Reshaping an antibody Fv against a YdhG-like domain

A lone tryptophan sits in a loop of this target, a YdhG-like domain-containing protein. Its broad indole ring offers both a nonpolar face and a hydrogen-bond donor, and strands, further loops and a stretch of helix make up the site around it.

The target sequence: MKNYAAKTIDEYIAHASKGAQPKLKELRKLIQLTIPEAEESIKWGIPFYMYHGMLGGFSVFKSHISFGLGGPRLSAKLRADLLKKGYETGAKIIQIKFNQKIPTAVIKGILKNQARINKAQKGINK

The starting Fv, with its heavy and light chains: VH: EVKLVESGGGLVAPGGSLKLSCAASGFTFSYYHMSWVRQTPEKRLEWVAYIYSGGSETYYPDTVKGRFTISRDNAKNTLYLQMSSLKSEDTAIYYCIRDFMALEYWGQGTTLTVSS VL: DVLMTQTPLSLPVSLGDQASISCRSSQTVQDKDGTNYLEWYLQKPGQSPKLLIYRASNRASGVPDRFSGSGSGTDFTLKISRVEAEDLGVYYCFQSLDEPDTFGGGTKLEIK

Here is the predicted structure of the unmutated complex.
């Protein structure tokens, strides 16, 4: 991850390599379509999303992008399922190579589940 | 400006209970995960509790699990730490923290002393 | 639990000296994407700890560029290129990759 002072997601994407830009734009669009009311910003040097709490973010590397930063750990089952589909994962991230399809159903599920948790928890512990 | 103000510390006998509070202001409280971190008299820091922004997910190290309960009231912008079965090793300054990918903002702390 | 070991425990310096503080973890704090979940905090006398460095090498807002973090995996270093009086206090490293999140024991930076 670069110590880069992009102030907008447009700037973040524009300074990424040409090979990365299409995938970054595609992921951004997926998040926006999945949770339209989510707030976009740059947090900690990366694109980041809030909806009644933290949803997560993404970052670009030399040969891949990583999705999930700032969220809970991925379950062992989810990581195993993603590996079978050809996606490398860390404890807190899903890696997507520039020539790899975004695992759209998985990412939508992660986002919708977190959004539901965030929204349902609003005001519950009064 | 982000502001976190802890209260409720004091002197408690071993085996006793105490509830700490933290008043938050200057940000949308319900959007952020929160933590409690304590600092012993020897100046060691120990994370002791974490709560998701909505309050449904909580996490504790084994040292306090079963004895401490973190909770939050998002309508009142307040974080809590209920402590029970207190031990002398629980003596510390307790900090309320906005936890957003790092321990971003720390309160000034409130002191618990467990002594007979 | 991930054990975080800092050396030295105490570091006496003269103003203007370079200071170097080490933090080693009992297991990697680097995730698969290469991100190091390693932070540095400074607690000045009479104050609460404050974030200095996140992800091993990124300065938090308002932190002077005389502070730099480096390292990866299990071995990390905080350097201060020219120590100033306001840099005195206790420095803590912290890992947030594996629960429970854990701190190092601290390094006290003090004037000779």
């Amino acid at each position: 991850m670069k110590n880069y002072a992009a102030k907008t997601i447009d700037e973040y994407i524009a300074h990424a390599s040409k090979g990365a830009q299409p995938k970054l734009k595609e992921l951004r669009k997926l998040i926006q379509l999945t949770i339209p009311e989510a707030e976009e910003s740059i947090k900690w040097g990366i694109p980041f999303y809030m909806y009644h709490g933290m949803l997560g973010g993404f970052s670009v590397f030399k040969s891949h992008i990583s999705f999930g930063l700032g969220g809970p750990r991925l379950s062992a089952k989810l990581r195993a399922d993603l590996l079978k589909k050809g996606y490398e994962t860390g404890a807190k991230i899903i890696q997507i190579k520039f020539n790899q399809k975004i695992p759209t159903a998985v990412i939508k599920g992660i986002l919708k589940n977190q959004a539901r948790i965030n929204k349902a928890q609003k005001g519950i512990n009064k | 400006e982000v502001k976190l103000v802890e209260s409720g510390g004091g002197l408690v006998a071993p085996g006793g209970s105490l509830k700490l509070s933290c008043a938050a202001s200057g940000f949308t409280f319900s959007y952020y995960h929160m933590s409690w971190v304590r600092q012993t008299p020897e100046k060691r820091l120990e994370w002791v509790a974490y709560i998701y922004s909505g309050g449904s997910e909580t996490y504790y190290p084994d040292t306090v699990k079963g004895r401490f309960t973190i909770s939050r009231d998002n309508a009142k912008n307040t974080l809590y730490l209920q402590m029970s079965s207190l031990k002398s090793e629980d003596t510390a300054i307790y900090y309320c923290i906005r936890d957003f990918m790092a321990l971003e903002y720390w309160g000034q702390g409130t002191t618990l002393t467990v002594s007979s | 639990d991930v054990l975080m070991t800092q050396t030295p425990l105490s570091l006496p310096v003269s103003l203007g000296d370079q200071a170097s503080i080490s933090c080693r973890s009992s297991q990697t704090v680097q995730d698969k994407d290469g991100t190091n979940y390693l932070e540095w905090y400074l607690q000045k006398p009479g104050q609460s700890p404050k974030l200095l460095i996140y992800r091993a090498s990124n300065r938090a807002s308002g932190v002077p560029d005389r502070f730099s973090g480096s390292g990866s995996g299990t071995d990390f270093t905080l350097k201060i290129s020219r120590v100033e009086a306001e840099d005195l206090g206790v420095y803590y490293c912290f890992q947030s990759l594996d629960e429970p999140d854990t701190f190092g024991g601290g390094t006290k930076l003090e004037i000779k």

Every structure here is predicted, and every statement about binding is inferred from those structures, with nothing measured. Residues are numbered sequentially along each chain, without an antibody numbering scheme. Binder residues are marked heavy or light. Each candidate is built on the best design so far, called the reference, and compared with it.

Looking at heavy alanine 102 to valine, the predicted verdict is strongly favorable. The starting Fv has no reliably modelled position on the target, whereas this candidate settles with heavy Val102, in CDR-H3, against target Trp44. Valine adds two methyl groups to alanine, which plausibly gives the loop enough nonpolar surface to seat on the indole. This candidate becomes the reference.

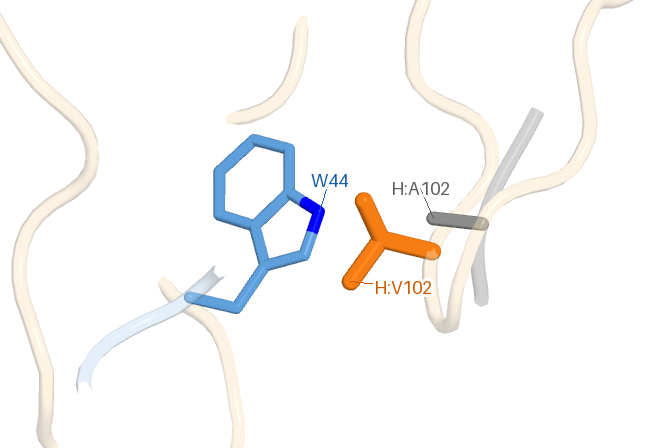
Heavy alanine 102 to valine beside target Trp44, with the old side chain gray, the new one orange and target residues blue. Dashes in these pictures mark polar contacts in a single prediction; the description keeps to bonds found in a majority of the models.

For this binder, heavy phenylalanine 100 to methionine together with light lysine 32 to valine is predicted to help binding. Heavy Met100 lies against target Lys43, Phe48 and Met54 and keeps a backbone hydrogen bond to Trp44, just as phenylalanine does. In CDR-L1, light Val32 rests on target Thr89, replacing the lysine's backbone bond to Gln95. Heavy Tyr32 shifts from target Met54 to Met50, heavy Met101 gains target Lys43, and light Asp33 leaves Gln95. Flexible methionine may let its neighbors settle better, but neither swap can be credited alone. Both are carried forward.

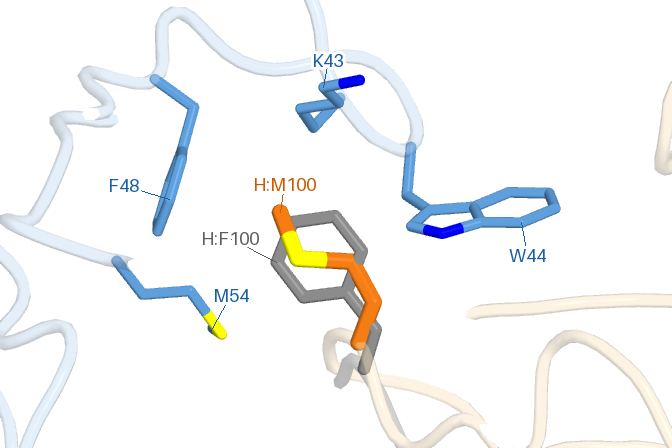
Heavy phenylalanine 100 to methionine among target Lys43, Trp44, Phe48 and Met54.

Following light arginine 55 to tryptophan, the binder is expected to hold the target less tightly. Light Arg55, in CDR-L2, hydrogen-bonds to the backbone of target Trp44. The new ring trades that bond for packing against Trp44 and Ile46, while heavy Tyr32 and Met101 lose their newly gained contacts. This edge of the target loop seems to suit a long polar donor better than added bulk. The reference stands.

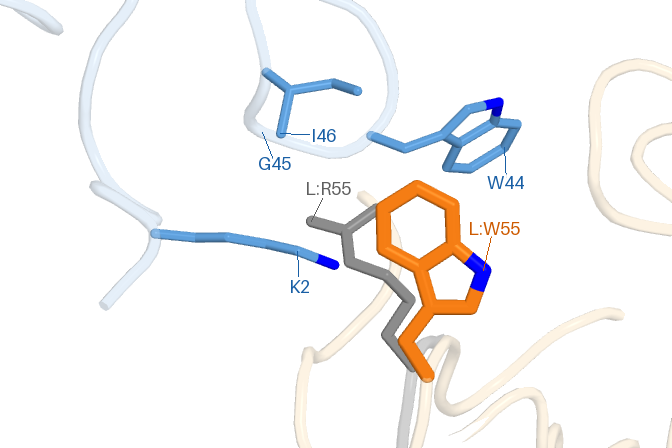
Light arginine 55 to tryptophan near target Trp44, Gly45 and Ile46.

Next is the heavy glycine 54 to isoleucine variant, whose modelled binding is weaker than that of the reference. Heavy Gly54, in CDR-H2, makes a backbone hydrogen bond to Gln121 on a target helix. Isoleucine leans on target Ile117 and Gln121, but the bond disappears. Glycine may allow a backbone shape or a close approach that a side chain prevents, and it stays.

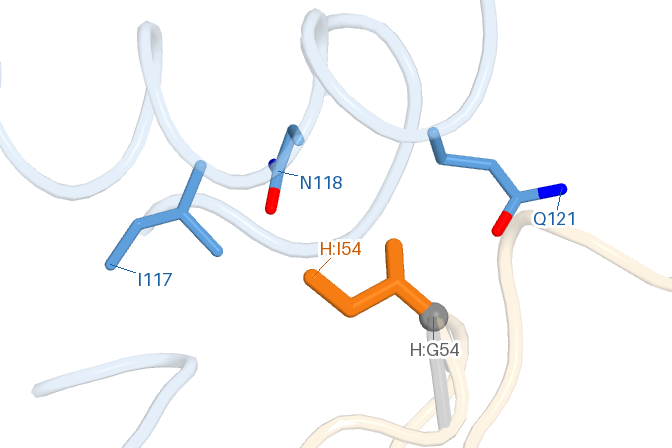
Heavy glycine 54 to isoleucine near target Ile117, Asn118 and Gln121.

Here is the takeaway for heavy valine 102 to tyrosine: predicted binding deteriorates sharply. Tyrosine still meets target Trp44, but heavy Tyr32 comes away from target Met50 and heavy Met101 from target Lys43. Light Val32 picks up a backbone bond to target Gln95, evidently without compensating. The larger ring probably displaces the surrounding loops, so valine is retained.

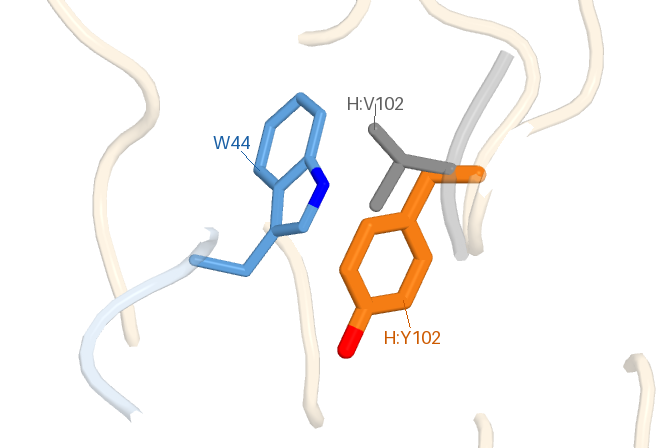
Heavy valine 102 to tyrosine beside target Trp44.

Heavy glycine 54 to serine, combined with heavy methionine 100 to phenylalanine, weakens computed binding. Serine only grazes target Ile117 and Ile124 and, like isoleucine, gives up the backbone bond to Gln121. Phenylalanine keeps the partners of methionine, but heavy Tyr32 returns from target Met50 to Met54, heavy Met101 loses target Lys43, and heavy Glu57 loses target Pro72. The shifts at heavy Tyr32 and Met101 mirror those seen when methionine arrives, suggesting that heavy position 100 arranges its neighbors. Either swap could cause the decline, and neither is kept.

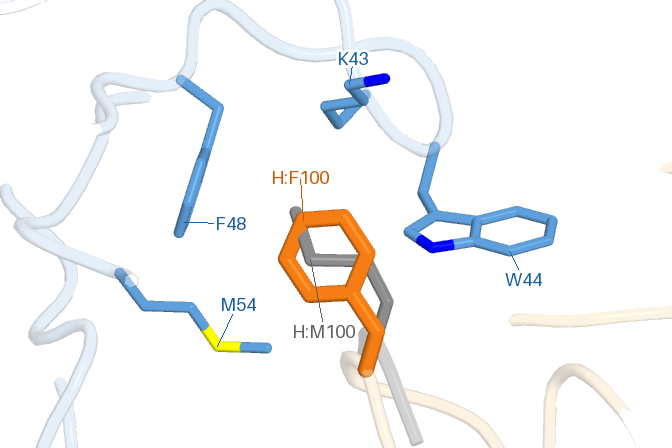
Heavy methionine 100 to phenylalanine among target Lys43, Trp44, Phe48 and Met54.

Looking at heavy glutamate 57 to tyrosine with light aspartate 33 to isoleucine, the predicted verdict is strongly unfavorable. In the reference, heavy Glu57 touches target Pro72. Light Asp33 nestles against target Phe61, Ser66 and Ile93, hydrogen-bonding to Ser66 and, through its backbone, to His64. With both replaced, the Fv can no longer be placed with confidence. Isoleucine cannot make a side-chain hydrogen bond, which makes it a reasonable suspect, but the tyrosine may also contribute. Both swaps are dropped.

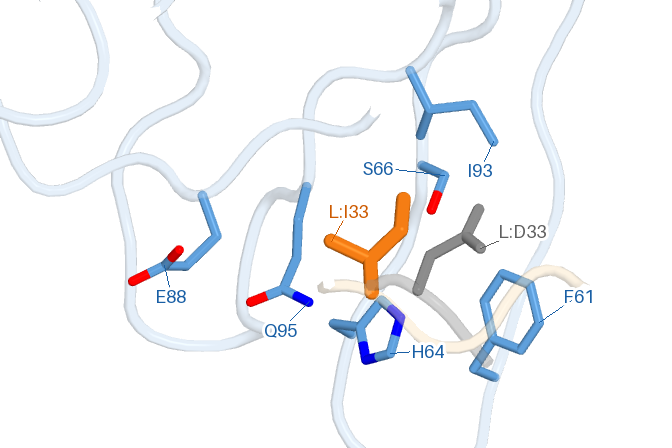
Light aspartate 33 to isoleucine near target Phe61, His64, Ser66 and Ile93.

For this binder, heavy serine 53 to threonine is predicted to hinder binding greatly. Serine, in CDR-H2, just brushes target Gln121, whereas threonine hydrogen-bonds to it. Light Val32 also gains a backbone bond to target Gln95, while light Asp33 loses its packing against Ser66. These contacts do not explain so large a drop, though there may be little room for the extra methyl group. Serine remains.

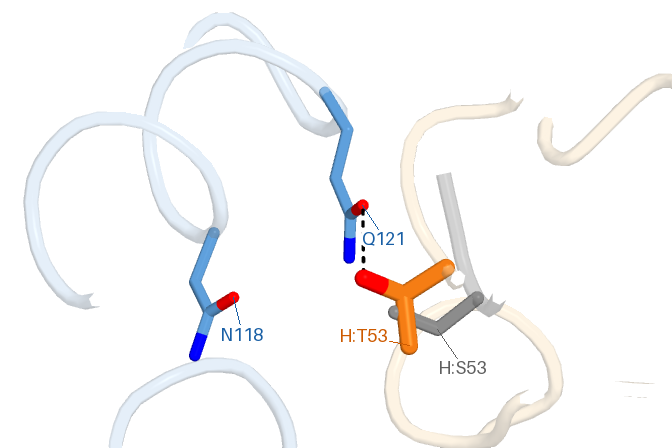
Heavy serine 53 to threonine near target Asn118 and Gln121.

Following light valine 32 to arginine, the binder is expected to grip the target less tightly. Arginine exchanges the contact with target Thr89 for a salt bridge to Glu88 and a backbone bond to Gln95, and neighboring light Asp33 again loses packing against Ser66. A salt bridge must repay the cost of shedding water and fixing a long side chain, and this one may not. Lysine is also absent from the favored design at this position, consistent with a preference for something compact. Valine stays.

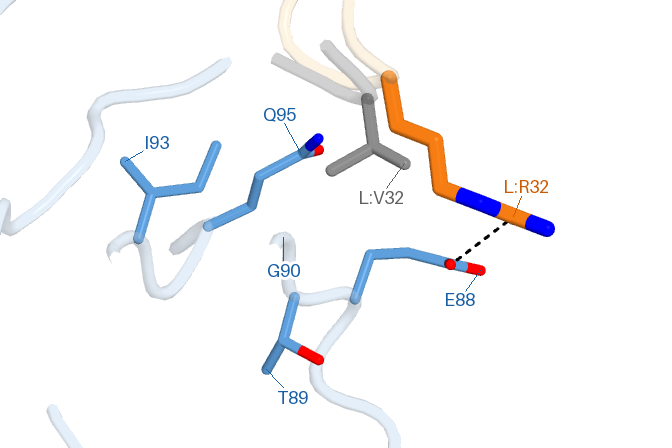
Light valine 32 to arginine near target Glu88, Thr89 and Gln95.

Next is the heavy tyrosine 52 to aspartate variant, whose modelled binding is far weaker than that of the reference. Heavy Tyr52, in CDR-H2, covers target Gly71 and Pro72 and hydrogen-bonds to the Gly71 backbone. Aspartate makes no lasting contact, and packing also slips at light Val32 and Asp33. An aromatic ring lies well against glycine and proline, and a short carboxylate probably cannot substitute. The swap is set aside.

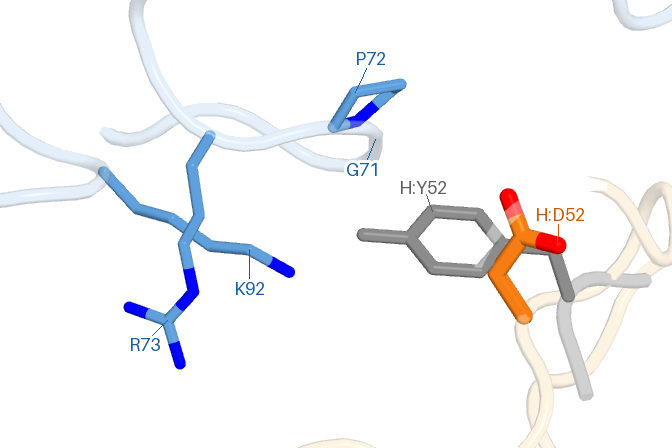
Heavy tyrosine 52 to aspartate near target Gly71, Pro72 and Arg73.

Here is the takeaway for light aspartate 31 to glutamate: predicted binding improves. Aspartate, in CDR-L1, touches target Gly90, and glutamate keeps that contact while also reaching Ile93 on a strand. The charge is unchanged, so the gain likely comes from the reach of one extra methylene group. This candidate becomes the reference.

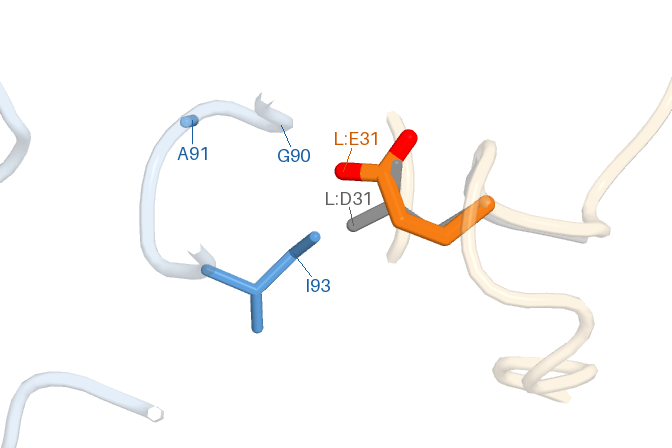
Light aspartate 31 to glutamate near target Gly90, Ala91 and Ile93.

Heavy serine 53 to arginine severely weakens computed binding. Where serine makes only a glancing contact with target Gln121, arginine leaves the whole Fv without a dependable placement. Taken with threonine, this suggests a tight spot that tolerates little growth. The reference is unchanged.

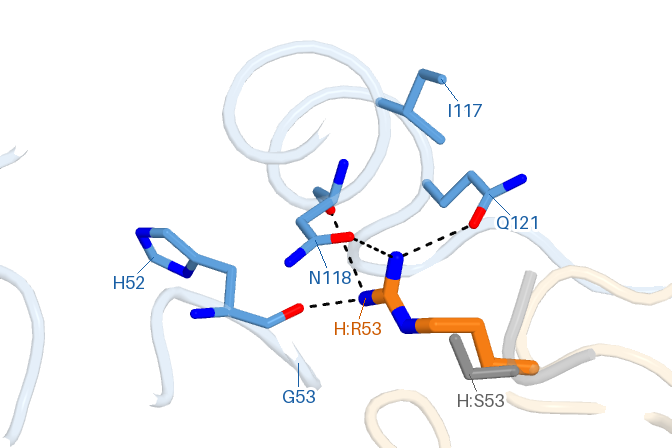
Heavy serine 53 to arginine near target His52, Ile117 and Gln121.

Looking at heavy valine 102 to isoleucine, the predicted verdict is unfavorable. Isoleucine still rests on target Trp44, and heavy Glu104 gains a hydrogen bond to that residue. However, heavy Met100 loses its backbone bond to Trp44, and heavy Met101 lifts off both Lys43 and Trp44 of the target. Size appears finely tuned here: alanine seems too small, isoleucine somewhat too large and tyrosine much too large. Valine is kept.

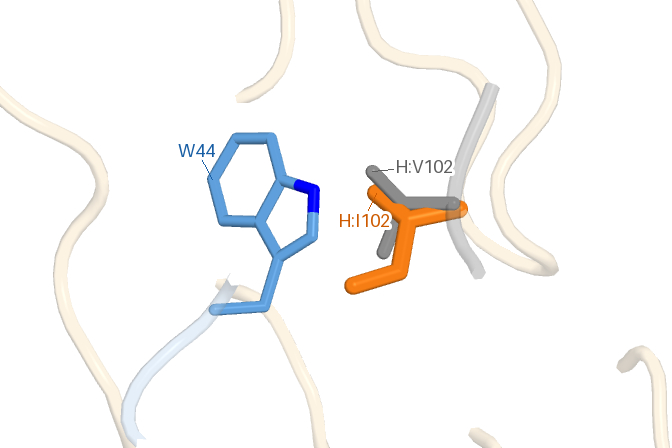
Heavy valine 102 to isoleucine beside target Trp44.

For this binder, heavy glycine 55 to lysine is predicted to be about binding-neutral. Neither residue holds a steady contact with the target, so this CDR-H2 position probably faces solvent. Heavy Ser30 and Ser53 gain hydrogen bonds to target Gln121 with no clear benefit, and the swap is not adopted.

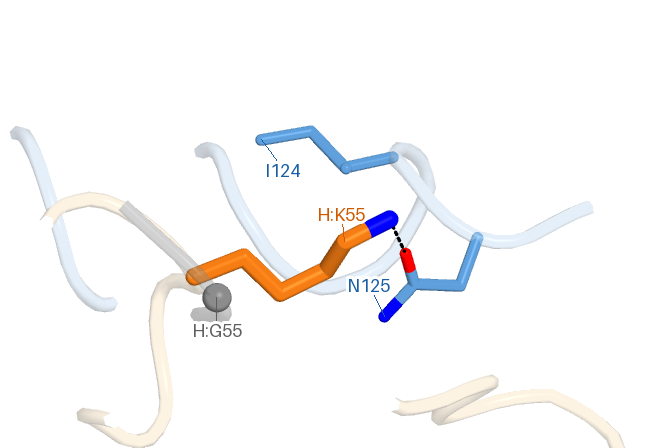
Heavy glycine 55 to lysine near target Ile124 and Asn125.

Following heavy tyrosine 52 to glycine, the binder is expected to bind far less tightly. The packing on target Gly71 and Pro72 vanishes, and nothing replaces it. Because uncharged glycine fares poorly just as aspartate does, the missing ring is the likely cause in both. Tyrosine stays.

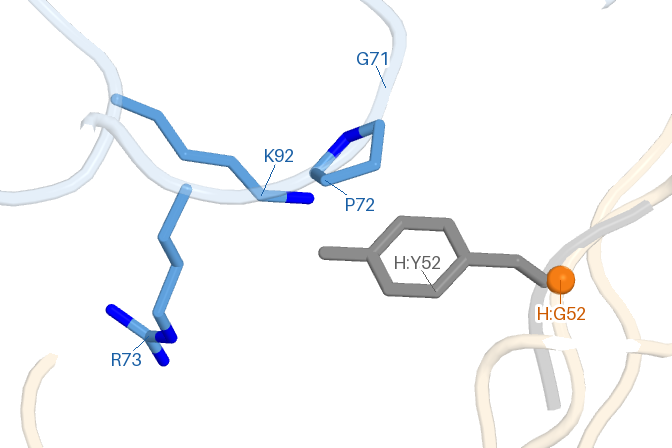
Heavy tyrosine 52 to glycine near target Gly71, Pro72 and Arg73.

The best design overall carries heavy alanine 102 to valine, heavy phenylalanine 100 to methionine, light lysine 32 to valine and light aspartate 31 to glutamate. It has a confidently modelled interface and is predicted to bind far better than the start.

Its sequence: VH: EVKLVESGGGLVAPGGSLKLSCAASGFTFSYYHMSWVRQTPEKRLEWVAYIYSGGSETYYPDTVKGRFTISRDNAKNTLYLQMSSLKSEDTAIYYCIRDMMVLEYWGQGTTLTVSS VL: DVLMTQTPLSLPVSLGDQASISCRSSQTVQEVDGTNYLEWYLQKPGQSPKLLIYRASNRASGVPDRFSGSGSGTDFTLKISRVEAEDLGVYYCFQSLDEPDTFGGGTKLEIK

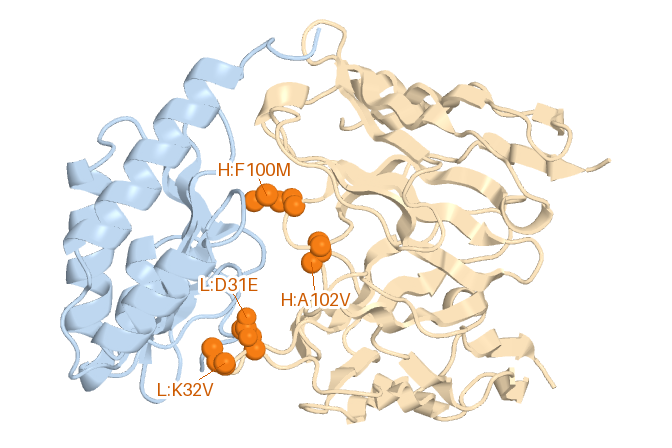
The final complex, with the target pale blue, the binder pale orange and side chains that differ from the start as orange spheres.

The predictions favor a close fit around target Trp44. Heavy Val102 supplies a small branched side chain, heavy Met100 and Met101 spread onto target Lys43 and Phe48, and light Arg55 bonds to the target backbone. Heavy Glu104 and light Leu51 and Tyr54 complete the enclosure.

In CDR-H2, they favor an aromatic ring at heavy 52 over target Gly71 and Pro72, with serine at 53 and glycine at 54 beside Gln121. In CDR-L1, they favor glutamate at light 31, compact valine at 32 and, less certainly, hydrogen-bonding aspartate at 33. Heavy Tyr31, Tyr32 and His33 cover target Met50 through Met54, and light Glu99 forms a salt bridge with target Arg73, though these positions are untested.

The predictions argue against enlarging heavy 53, 54 or 102, removing the ring at heavy 52, or trading light Arg55 for aromatic bulk. On this target, a new hydrogen bond or salt bridge is not expected to help if it unsettles the packing already in place.